# Mutating a minibinder against Halomonas glutaredoxin 1

The target is glutaredoxin 1 from Halomonas.

Target sequence: MLLAKASQLRHNGRNFLLKAYYFKGALPMFVVIFGRMSCPFCVRAKQLADHLESTGKIEGYRYVDMPTEGVTKEDIAKTAGKPIHTVPQIFVDQQHIGGFTEFDHYVRNKQLLAS

Starting binder: SRRREAIEIIIELVREMLRQGVEYHMSLILLIYKYAYALRREEREEVERFLKAILKEKDPEKVRRLKEELIEFLERQ

The predicted pose of the binder on its target:
């Protein structure tokens, strides 16, 4: 289903390009963090993503302060396909990783830390 | 060019948000955040400003107009 979302973009050439881009692997990683700056784990998640960007391991990241940007846990739950009770919530591209602990494990399992 | 491709992709993503109306999946916004990274810094910041306004706005007609304005902005780039 998530792979089909890019294919819903209508124009034969553009739809093909989006599918090819999405399916090719080796796609640049992009991280989105939903949280709030009053939350220590949210700050740690942002710091980890900032480090990955500074070392070239991800293309970039966006930190979304949920109250300021009008995003609710319900919005995230619909996208993740599961209930959301805590912050932060991290996505790598379209994949819901979970909170900070899951993000830290993901980064380590992908060997994205220097040294 | 990668920037021009990203502009076209973002336009199509916003058009899909228009088709979904007032209720849309954050997955489209996640993709817009990603593809905005191929734009110039000032262009990315403007896209992000539009998205913030869209996400906060409650009036369906104002939301639709914001989406249309974002497309117009991108078409001028």
């Amino acid at each position: 289903m998530l792979l089909a979302k890019a294919s819903q973009l209508r124009h034969n050439g553009r739809n093909f390009l989006l599918k090819a881009y999405y399916f090719k692997g080796a796609l640049p990683m992009f991280v989105v963090i939903f949280g709030r700056m009053s939350c220590p784990f949210c700050v740690r998640a942002k710091q980890l993503a900032d480090h990955l960007e500074s070392t070239g391991k991800i293309e970039g990241y966006r930190y979304v302060d949920m109250p300021t940007e009008g995003v609710t846990k319900e919005d995230i739950a619909k996208t993740a396909g599961k209930p959301i009770h805590t912050v932060p919530q991290i996505f790598v591209d379209q994949q819901h990783i979970g909170g900070f602990t899951e993000f830290d494990h993901y980064v380590r399992n992908k060997q994205l830390l220097a040294s | 060019s990668r920037r021009r491709e990203a502009i076209e992709i973002i336009i199509e993503l916003v058009r899909e948000m228009l088709r979904q109306g007032v209720e849309y999946h954050m997955s489209l916004i996640l993709l817009i955040y990603k593809y905005a990274y191929a734009l110039r810094r000032e262009e990315r910041e403007e896209v992000e400003r539009f998205l913030k306004a869209i996400l906060k706005e409650k009036d369906p007609e104002k939301v639709r107009r914001l989406k249309e304005e974002l497309i117009e902005f991108l078409e001028r780039q």

All structures and outcomes here come from computation, with no experimental measurement behind them.

## 1. L30M and Y33D

On the binder's second helix, Leu30 packs against target Val32, Phe34 and Phe91, and Tyr33 against target Phe30, Val32, Arg62 and Val64. If L30M and Y33D are applied, predicted binding drops sharply. Met30 keeps the leucine's partners. Asp33 forms a salt bridge with Arg62 but leaves both valines, the binder shifts, and its Glu48 loses Arg62. A small carboxylate is probably a poor substitute for a ring on this largely hydrophobic surface.

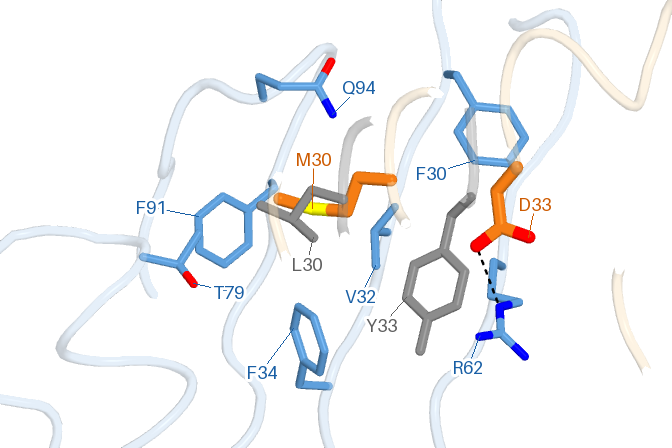
L30M and Y33D near target Phe30, Val32, Phe34 and Arg62, with old side chains gray, new ones orange and target residues blue. Dashes in these pictures mark polar contacts in a single prediction; a bond that most other predictions lack is treated as absent in the text.

## 2. L30S, L31H and Y33F

Binder Leu30 and Tyr33 cover the target's hydrophobic strand residues, while Leu31 touches target Gln94. This variant greatly reduces predicted binding relative to the running best. No reliable complex emerges, so there are no contacts to interpret. On chemistry alone, I suspect the small, polar Ser30 most.

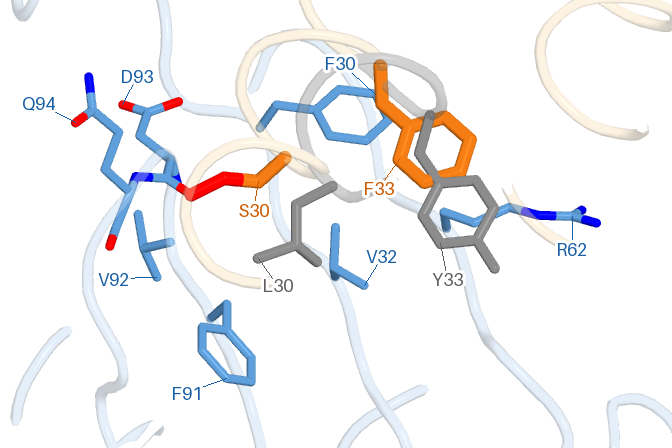
L30S and Y33F with target Phe30, Val32, Arg62 and Phe91.

## 3. M26L and Y37H

Binder Met26 rests on target Phe34, Val71, Asp75 and Thr79. Tyr37 lies against target Phe30, Glu59 and Gly60, hydrogen bonding to Glu53 and the Tyr61 backbone. Following these mutations, the binder is predicted to bind more strongly, and both carry forward into a new running best. Leu26 trades Val71 for Ile76, while His37 keeps the tyrosine's packing partners and hydrogen bonds to the Glu59 backbone instead. Either could be the better fit.

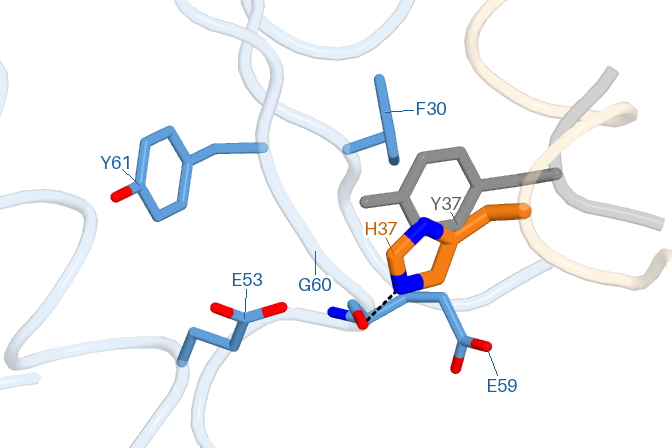
Y37H with target Phe30, Glu53, Glu59, Gly60 and Tyr61.

## 4. Y24E, H37R and E48R

The binder's loop residue Tyr24 grazes target Arg14, His37 lies on target Phe30, Glu59 and Gly60, and third-helix Glu48 pairs with target Arg62. If we introduce these mutations, we should expect looser binding. Glu24 finds no lasting partner, and Arg37 gains a salt bridge to Glu53 but leaves Glu59 and Gly60. Arg48 puts a positive charge beside Arg62, so repulsion plausibly contributes.

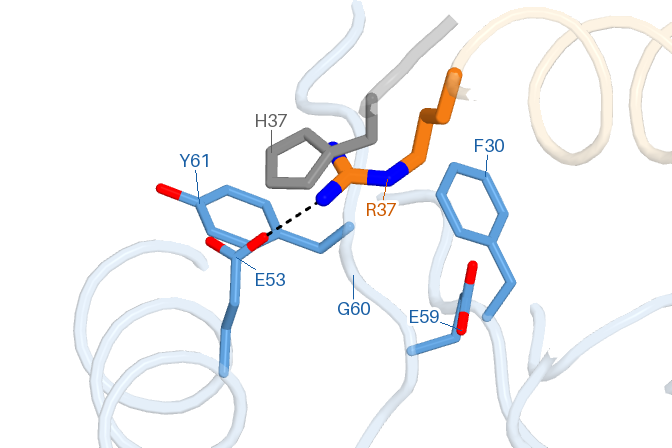
H37R with target Phe30, Glu53, Glu59 and Gly60.

## 5. E12D, K34R and E48R

Binder Glu12 has no stable contact, Lys34 touches target Leu27 and Phe30 and pairs with Asp93, and Glu48 pairs with target Arg62. With these mutations in place, the binder is predicted to underperform the running best. Asp12 only brushes target Phe16, and Arg34 leaves Leu27 but adds a salt bridge to Glu59. Arg48 again faces Arg62, making that charge reversal the common suspect, though it is never tested alone.

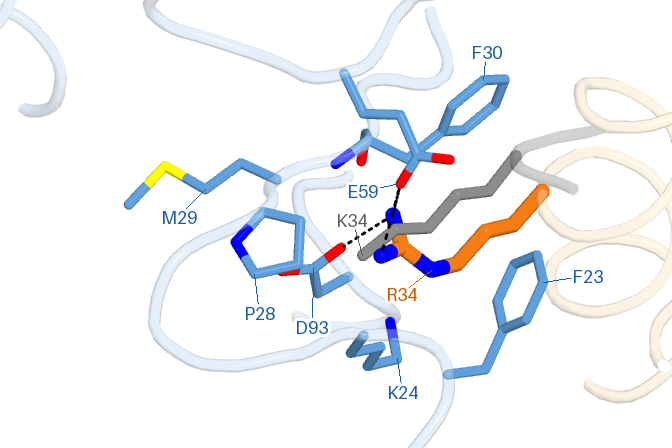
K34R with target Phe30, Glu59 and Asp93.

## 6. Y24F and L26R

Binder Tyr24 skims target Arg14, and Leu26 nestles against target Phe34, Asp75, Ile76 and Thr79. Apply this pair and predicted binding falls steeply. The binder repositions, with Phe24 reaching Phe34, Val71 and Asp75, while Arg26 hardly reaches Thr79. A long, charged side chain probably fits the leucine's site badly, even with an aspartate nearby.

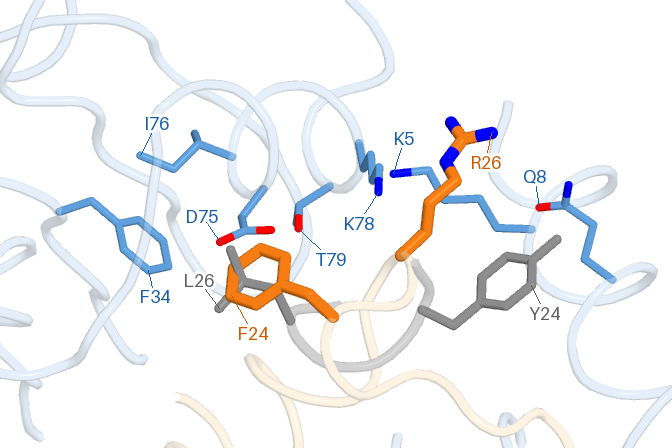
L26R and Y24F near target Phe34, Asp75, Ile76 and Thr79, with the old binder overlaid on the new pose.

## 7. E8F, Y24K and L30I

Glu8, on the binder's first helix, has no lasting contact. Tyr24 grazes target Arg14, and Leu30 sits on target Val32, Phe34 and Phe91. This variant improves predicted binding and becomes the running best, with all three mutations kept. In an adjusted pose, Phe8 packs on target Phe16, and Lys24 forms a salt bridge with target Asp75 and a hydrogen bond to the Gly70 backbone. Ile30 keeps the leucine's partners. The added contacts or a snugger isoleucine could explain the gain.

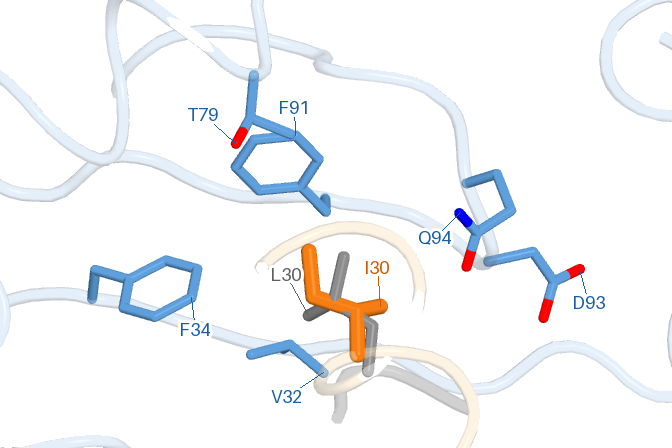
L30I with target Val32, Phe34 and Phe91.

## 8. E16A and Q20L

Glu16 and Gln20, on the binder's first helix, both just brush target Gln8. Following these mutations, the binder is predicted to bind about as strongly as before, so the running best stays. Neither replacement holds a contact, suggesting that these positions contribute little.

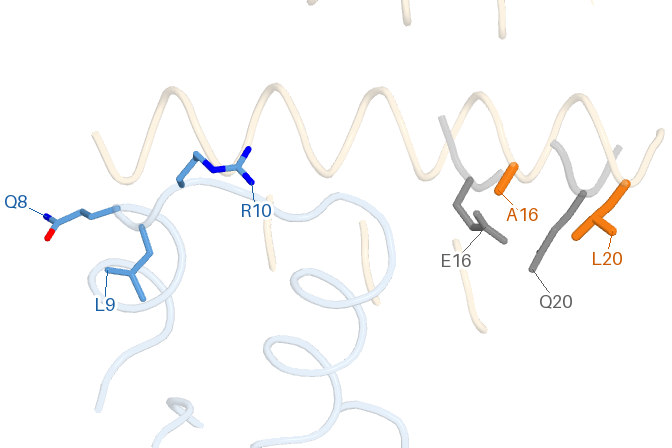
E16A and Q20L with target Gln8, Leu9 and Arg10.

## 9. L26M, I30V and K56E

Binder Leu26 touches target Asp75, Ile76 and Thr79, and Ile30 covers target Val32, Phe34 and Phe91. Lys56 hydrogen bonds to the target's Thr68 backbone and rests on Glu69. If we introduce this set, the prediction is much looser binding. Met26 regains its original contacts and Val30 keeps the isoleucine's partners, but Glu56 barely reaches the target and binder Lys52 loses Glu69. Repulsion from Glu69 may add to the costs of shrinking residue 30 and undoing M26L.

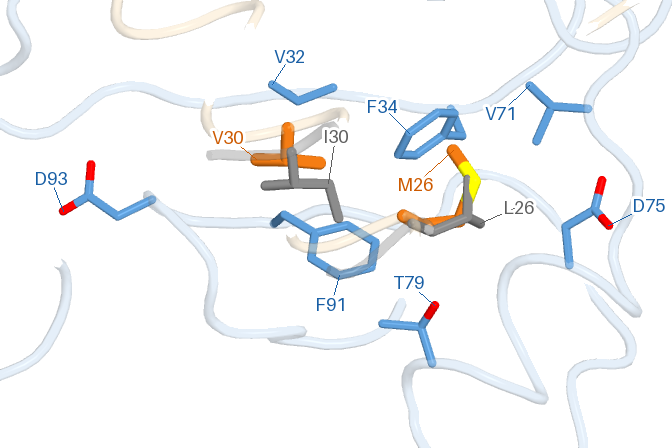
L26M and I30V with target Val32, Phe34, Val71, Thr79 and Phe91.

## 10. I30H and K52E

Binder Ile30 occupies the target's Val32, Phe34 and Phe91 patch, and Lys52 leans on target Glu69. With these mutations, the binder is predicted to fall far short of the running best. Its placement is too uncertain to read contacts from. A polar ring on a hydrophobic patch and an acid beside Glu69 are both plausible liabilities.

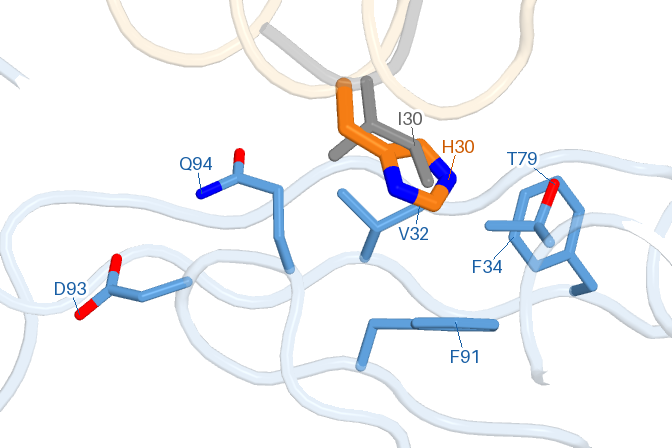
I30H with target Val32, Phe34 and Phe91.

## 11. R19Y and Y33Q

Binder Arg19 grazes target His11, while Tyr33 spans target Phe30, Val32, Arg62 and Val64. If both are mutated, predicted binding goes down a long way. The binder shifts, Tyr19 only skims target Arg10, and Gln33 retains Arg62 alone. As with Y33D, losing the ring's hydrophobic coverage is the likely cause.

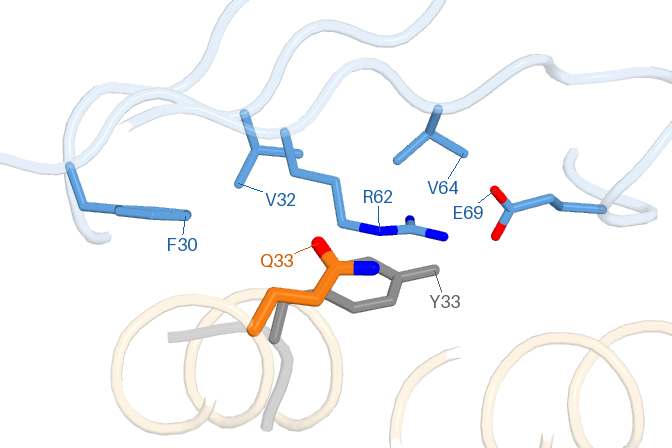
Y33Q with target Phe30, Val32, Arg62 and Val64.

## 12. E16Q, I30W and L55T

Binder Glu16 brushes target Gln8, Ile30 sits on target Val32, Phe34 and Phe91, and Leu55 packs against target Val71. This variant cuts predicted binding heavily. Gln16 and Thr55 make only faint contacts. Trp30 also reaches Thr79 and Gln94, but the pose changes, pulling binder Leu26 off Ile76 and Tyr33 off Val32 and Val64. The bulky indole may gain its contacts at its neighbors' expense.

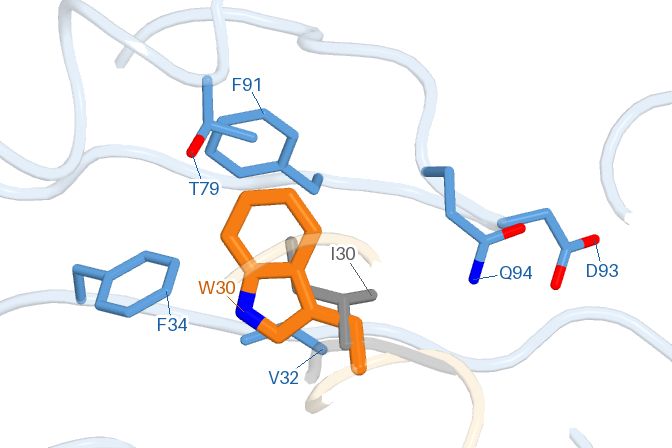
I30W with target Val32, Phe34, Thr79, Phe91 and Gln94.

## 13. I30K and H37W

Binder Ile30 covers target Val32, Phe34 and Phe91, and His37 lies along target Phe30, Glu59 and Gly60. Following these mutations, predicted binding is about as strong as before, and neither is kept. In a shifted pose, Lys30 still covers the patch and hydrogen bonds to Thr79 and Gln94. Its carbon chain may do the packing while its amine finds polar partners at the rim. Trp37 keeps the histidine's contacts and adds Tyr61, which could mask a cost.

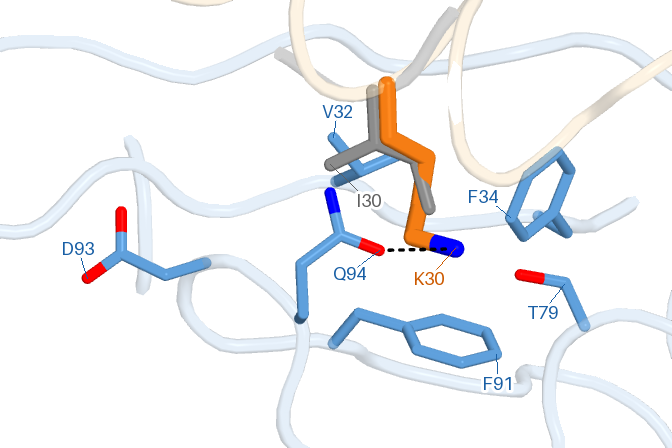
I30K with target Val32, Phe34, Thr79, Phe91 and Gln94.

## 14. F8E, K24H and L31A

Binder Phe8 touches target Phe16, Lys24 engages target Gly70 and Asp75, and Leu31 rests on target Tyr21 and Gln94. If we introduce these mutations, we should expect steady binding, leaving the running best unchanged. Glu8 just grazes target Lys19, His24 loses contact, and Ala31 keeps only Gln94. The binder moves, bringing its Arg2 and Glu5 onto target Phe23. Either the lost contacts matter little or the new ones compensate.

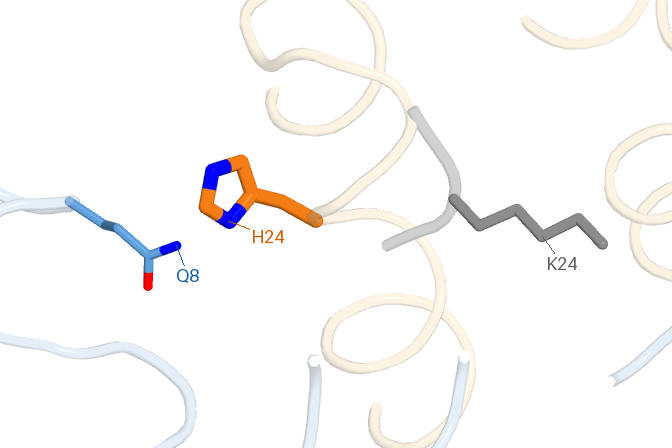
K24H with target Gln8, with the old binder overlaid on the new pose.

## 15. E12L and Y35K

Binder Glu12 skims target His11 and Leu17, and Tyr35 hydrogen bonds to the target's Ala20 backbone. With this pair in place, the binder is predicted to roughly match the running best, which stays. The pose shifts and neither new residue holds a contact, so both positions look peripheral.

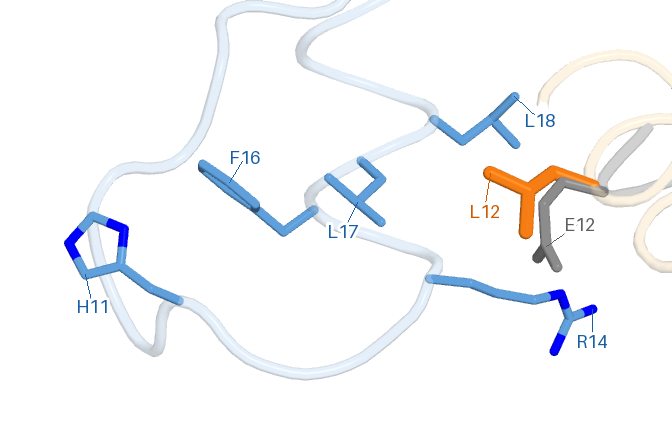
E12L with target His11, Arg14, Phe16 and Leu17.

## 16. L31S and E48Q

Binder Leu31 touches target Tyr21 and Gln94, and Glu48 forms a salt bridge with target Arg62. If these mutations are applied, predicted binding stays about flat, and neither is carried forward. Ser31 hydrogen bonds to Gln94, and Gln48 still lies against Arg62. The salt bridge seems dispensable, hinting that any harm from E48R comes more from repulsion than from losing the pair.

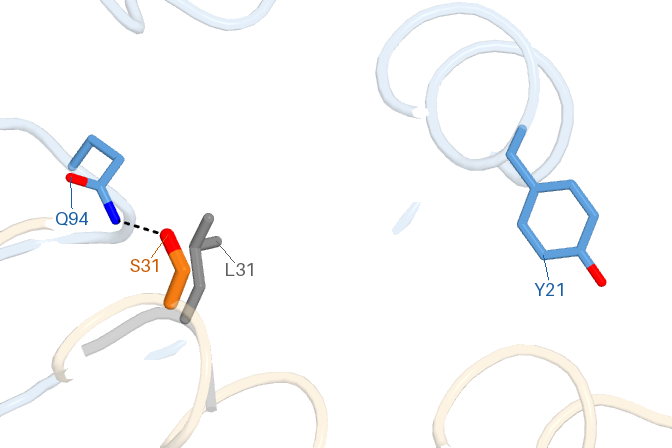
L31S with target Tyr21 and Gln94.

## 17. R2K and L26S

Binder Arg2 pairs with target Glu59, and Leu26 packs against target Asp75, Ile76 and Thr79. This variant lowers predicted binding drastically. Lys2 preserves the salt bridge, but Ser26 only brushes Lys78 and Thr79. The binder shifts, and its Lys24 loses the hydrogen bond to Gly70. Serine is probably too small and polar to anchor this end of the helix.

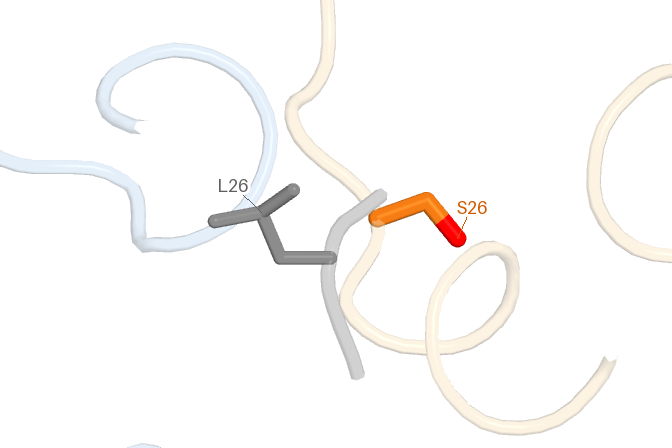
L26S, with the old binder overlaid on the new pose and no target residue near enough to draw.

## 18. I30V, K52M and L55R

Binder Ile30 contacts target Val32, Phe34 and Phe91, while Lys52 touches target Glu69 and Leu55 target Val71. Following these mutations, the binder is predicted to bind more weakly. Val30 no longer reaches Phe91, and Met52 lies on Thr68 and Glu69. Arg55 takes over Gly70 and Asp75 from binder Lys24, so its salt bridge merely replaces another. Reduced hydrophobic packing at positions 30 and 55 may explain the decline.

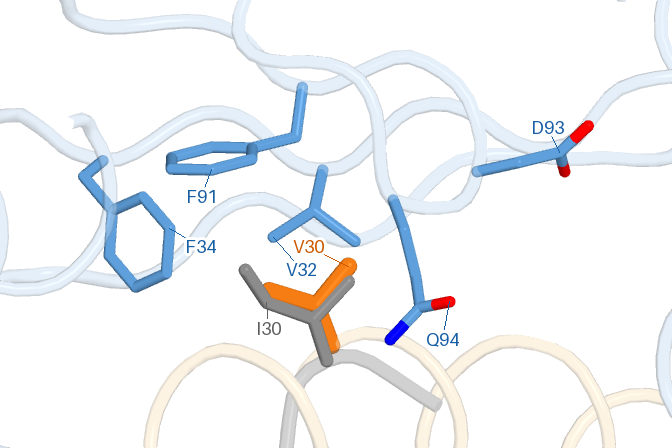
I30V with target Val32, Phe34 and Phe91.

## 19. L26Y and S27Q

Binder Leu26 sits against target Asp75, Ile76 and Thr79, and Ser27 makes a backbone hydrogen bond with target Gln94. If we introduce this pair, we should expect far looser binding. Tyr26 hydrogen bonds to Asp75 but leaves Ile76, and Gln27 hydrogen bonds to Gln94. The binder shifts, its Ile30 losing target Val32 and its Tyr33 losing target Phe30. The larger side chains probably keep the helix from seating properly.

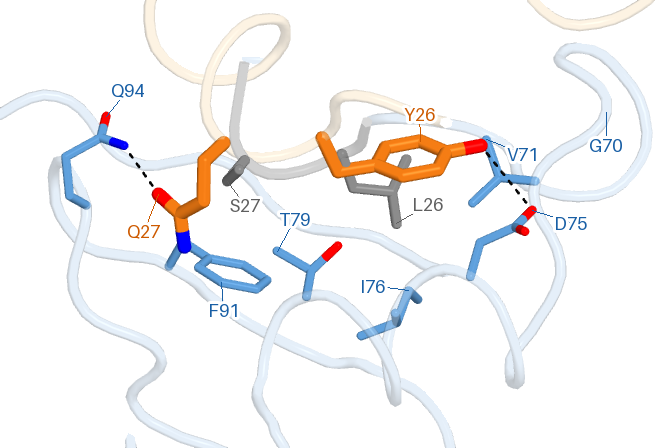
L26Y and S27Q with target Val71, Asp75, Ile76, Thr79 and Gln94.

## The best design and what this target wants

The overall best is variant 7, which carries E8F, Y24K, M26L, L30I and Y37H. It has a confidently modelled interface and is predicted to bind better than the start.

Final binder: SRRREAIFIIIELVREMLRQGVEKHLSLIILIYKYAHALRREEREEVERFLKAILKEKDPEKVRRLKEELIEFLERQ

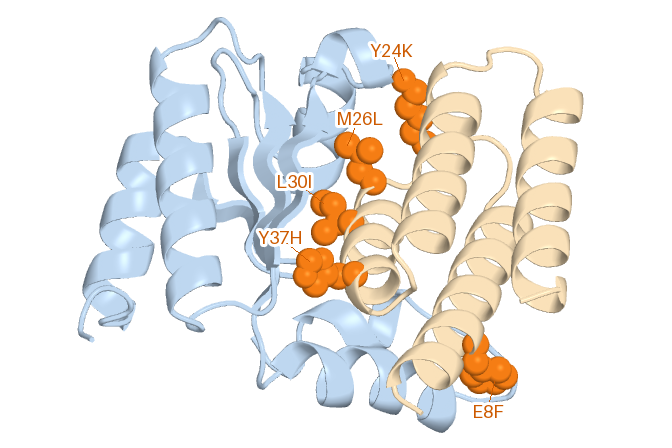
The final complex, with the target pale blue, the binder pale orange and side chains that differ from the start as orange spheres.

The predictions favor an interface carried by binder positions 26, 30 and 33, though mutations always come in groups, so individual roles are inferred. Position 26 suits leucine against target Ile76 and Thr79, while variants with arginine, serine or tyrosine fare badly. Position 30 suits isoleucine or leucine over target Val32, Phe34 and Phe91, with lysine tolerated alongside H37W. Every variant with serine, valine, histidine, methionine or tryptophan there loses ground. Position 33 is best left as tyrosine, spanning target Phe30, Val32, Arg62 and Val64.

Around that core, the predictions favor a ring such as histidine at binder position 37, glutamate or glutamine at 48 beside target Arg62, and lysines at 52 and 56 near target Glu69. Binder positions 8, 12, 16, 20, 24, 31 and 35 look more forgiving. Avoid like charges facing Arg62 or Glu69, and avoid buying an extra hydrogen bond or salt bridge at the cost of the second helix's hydrophobic fit.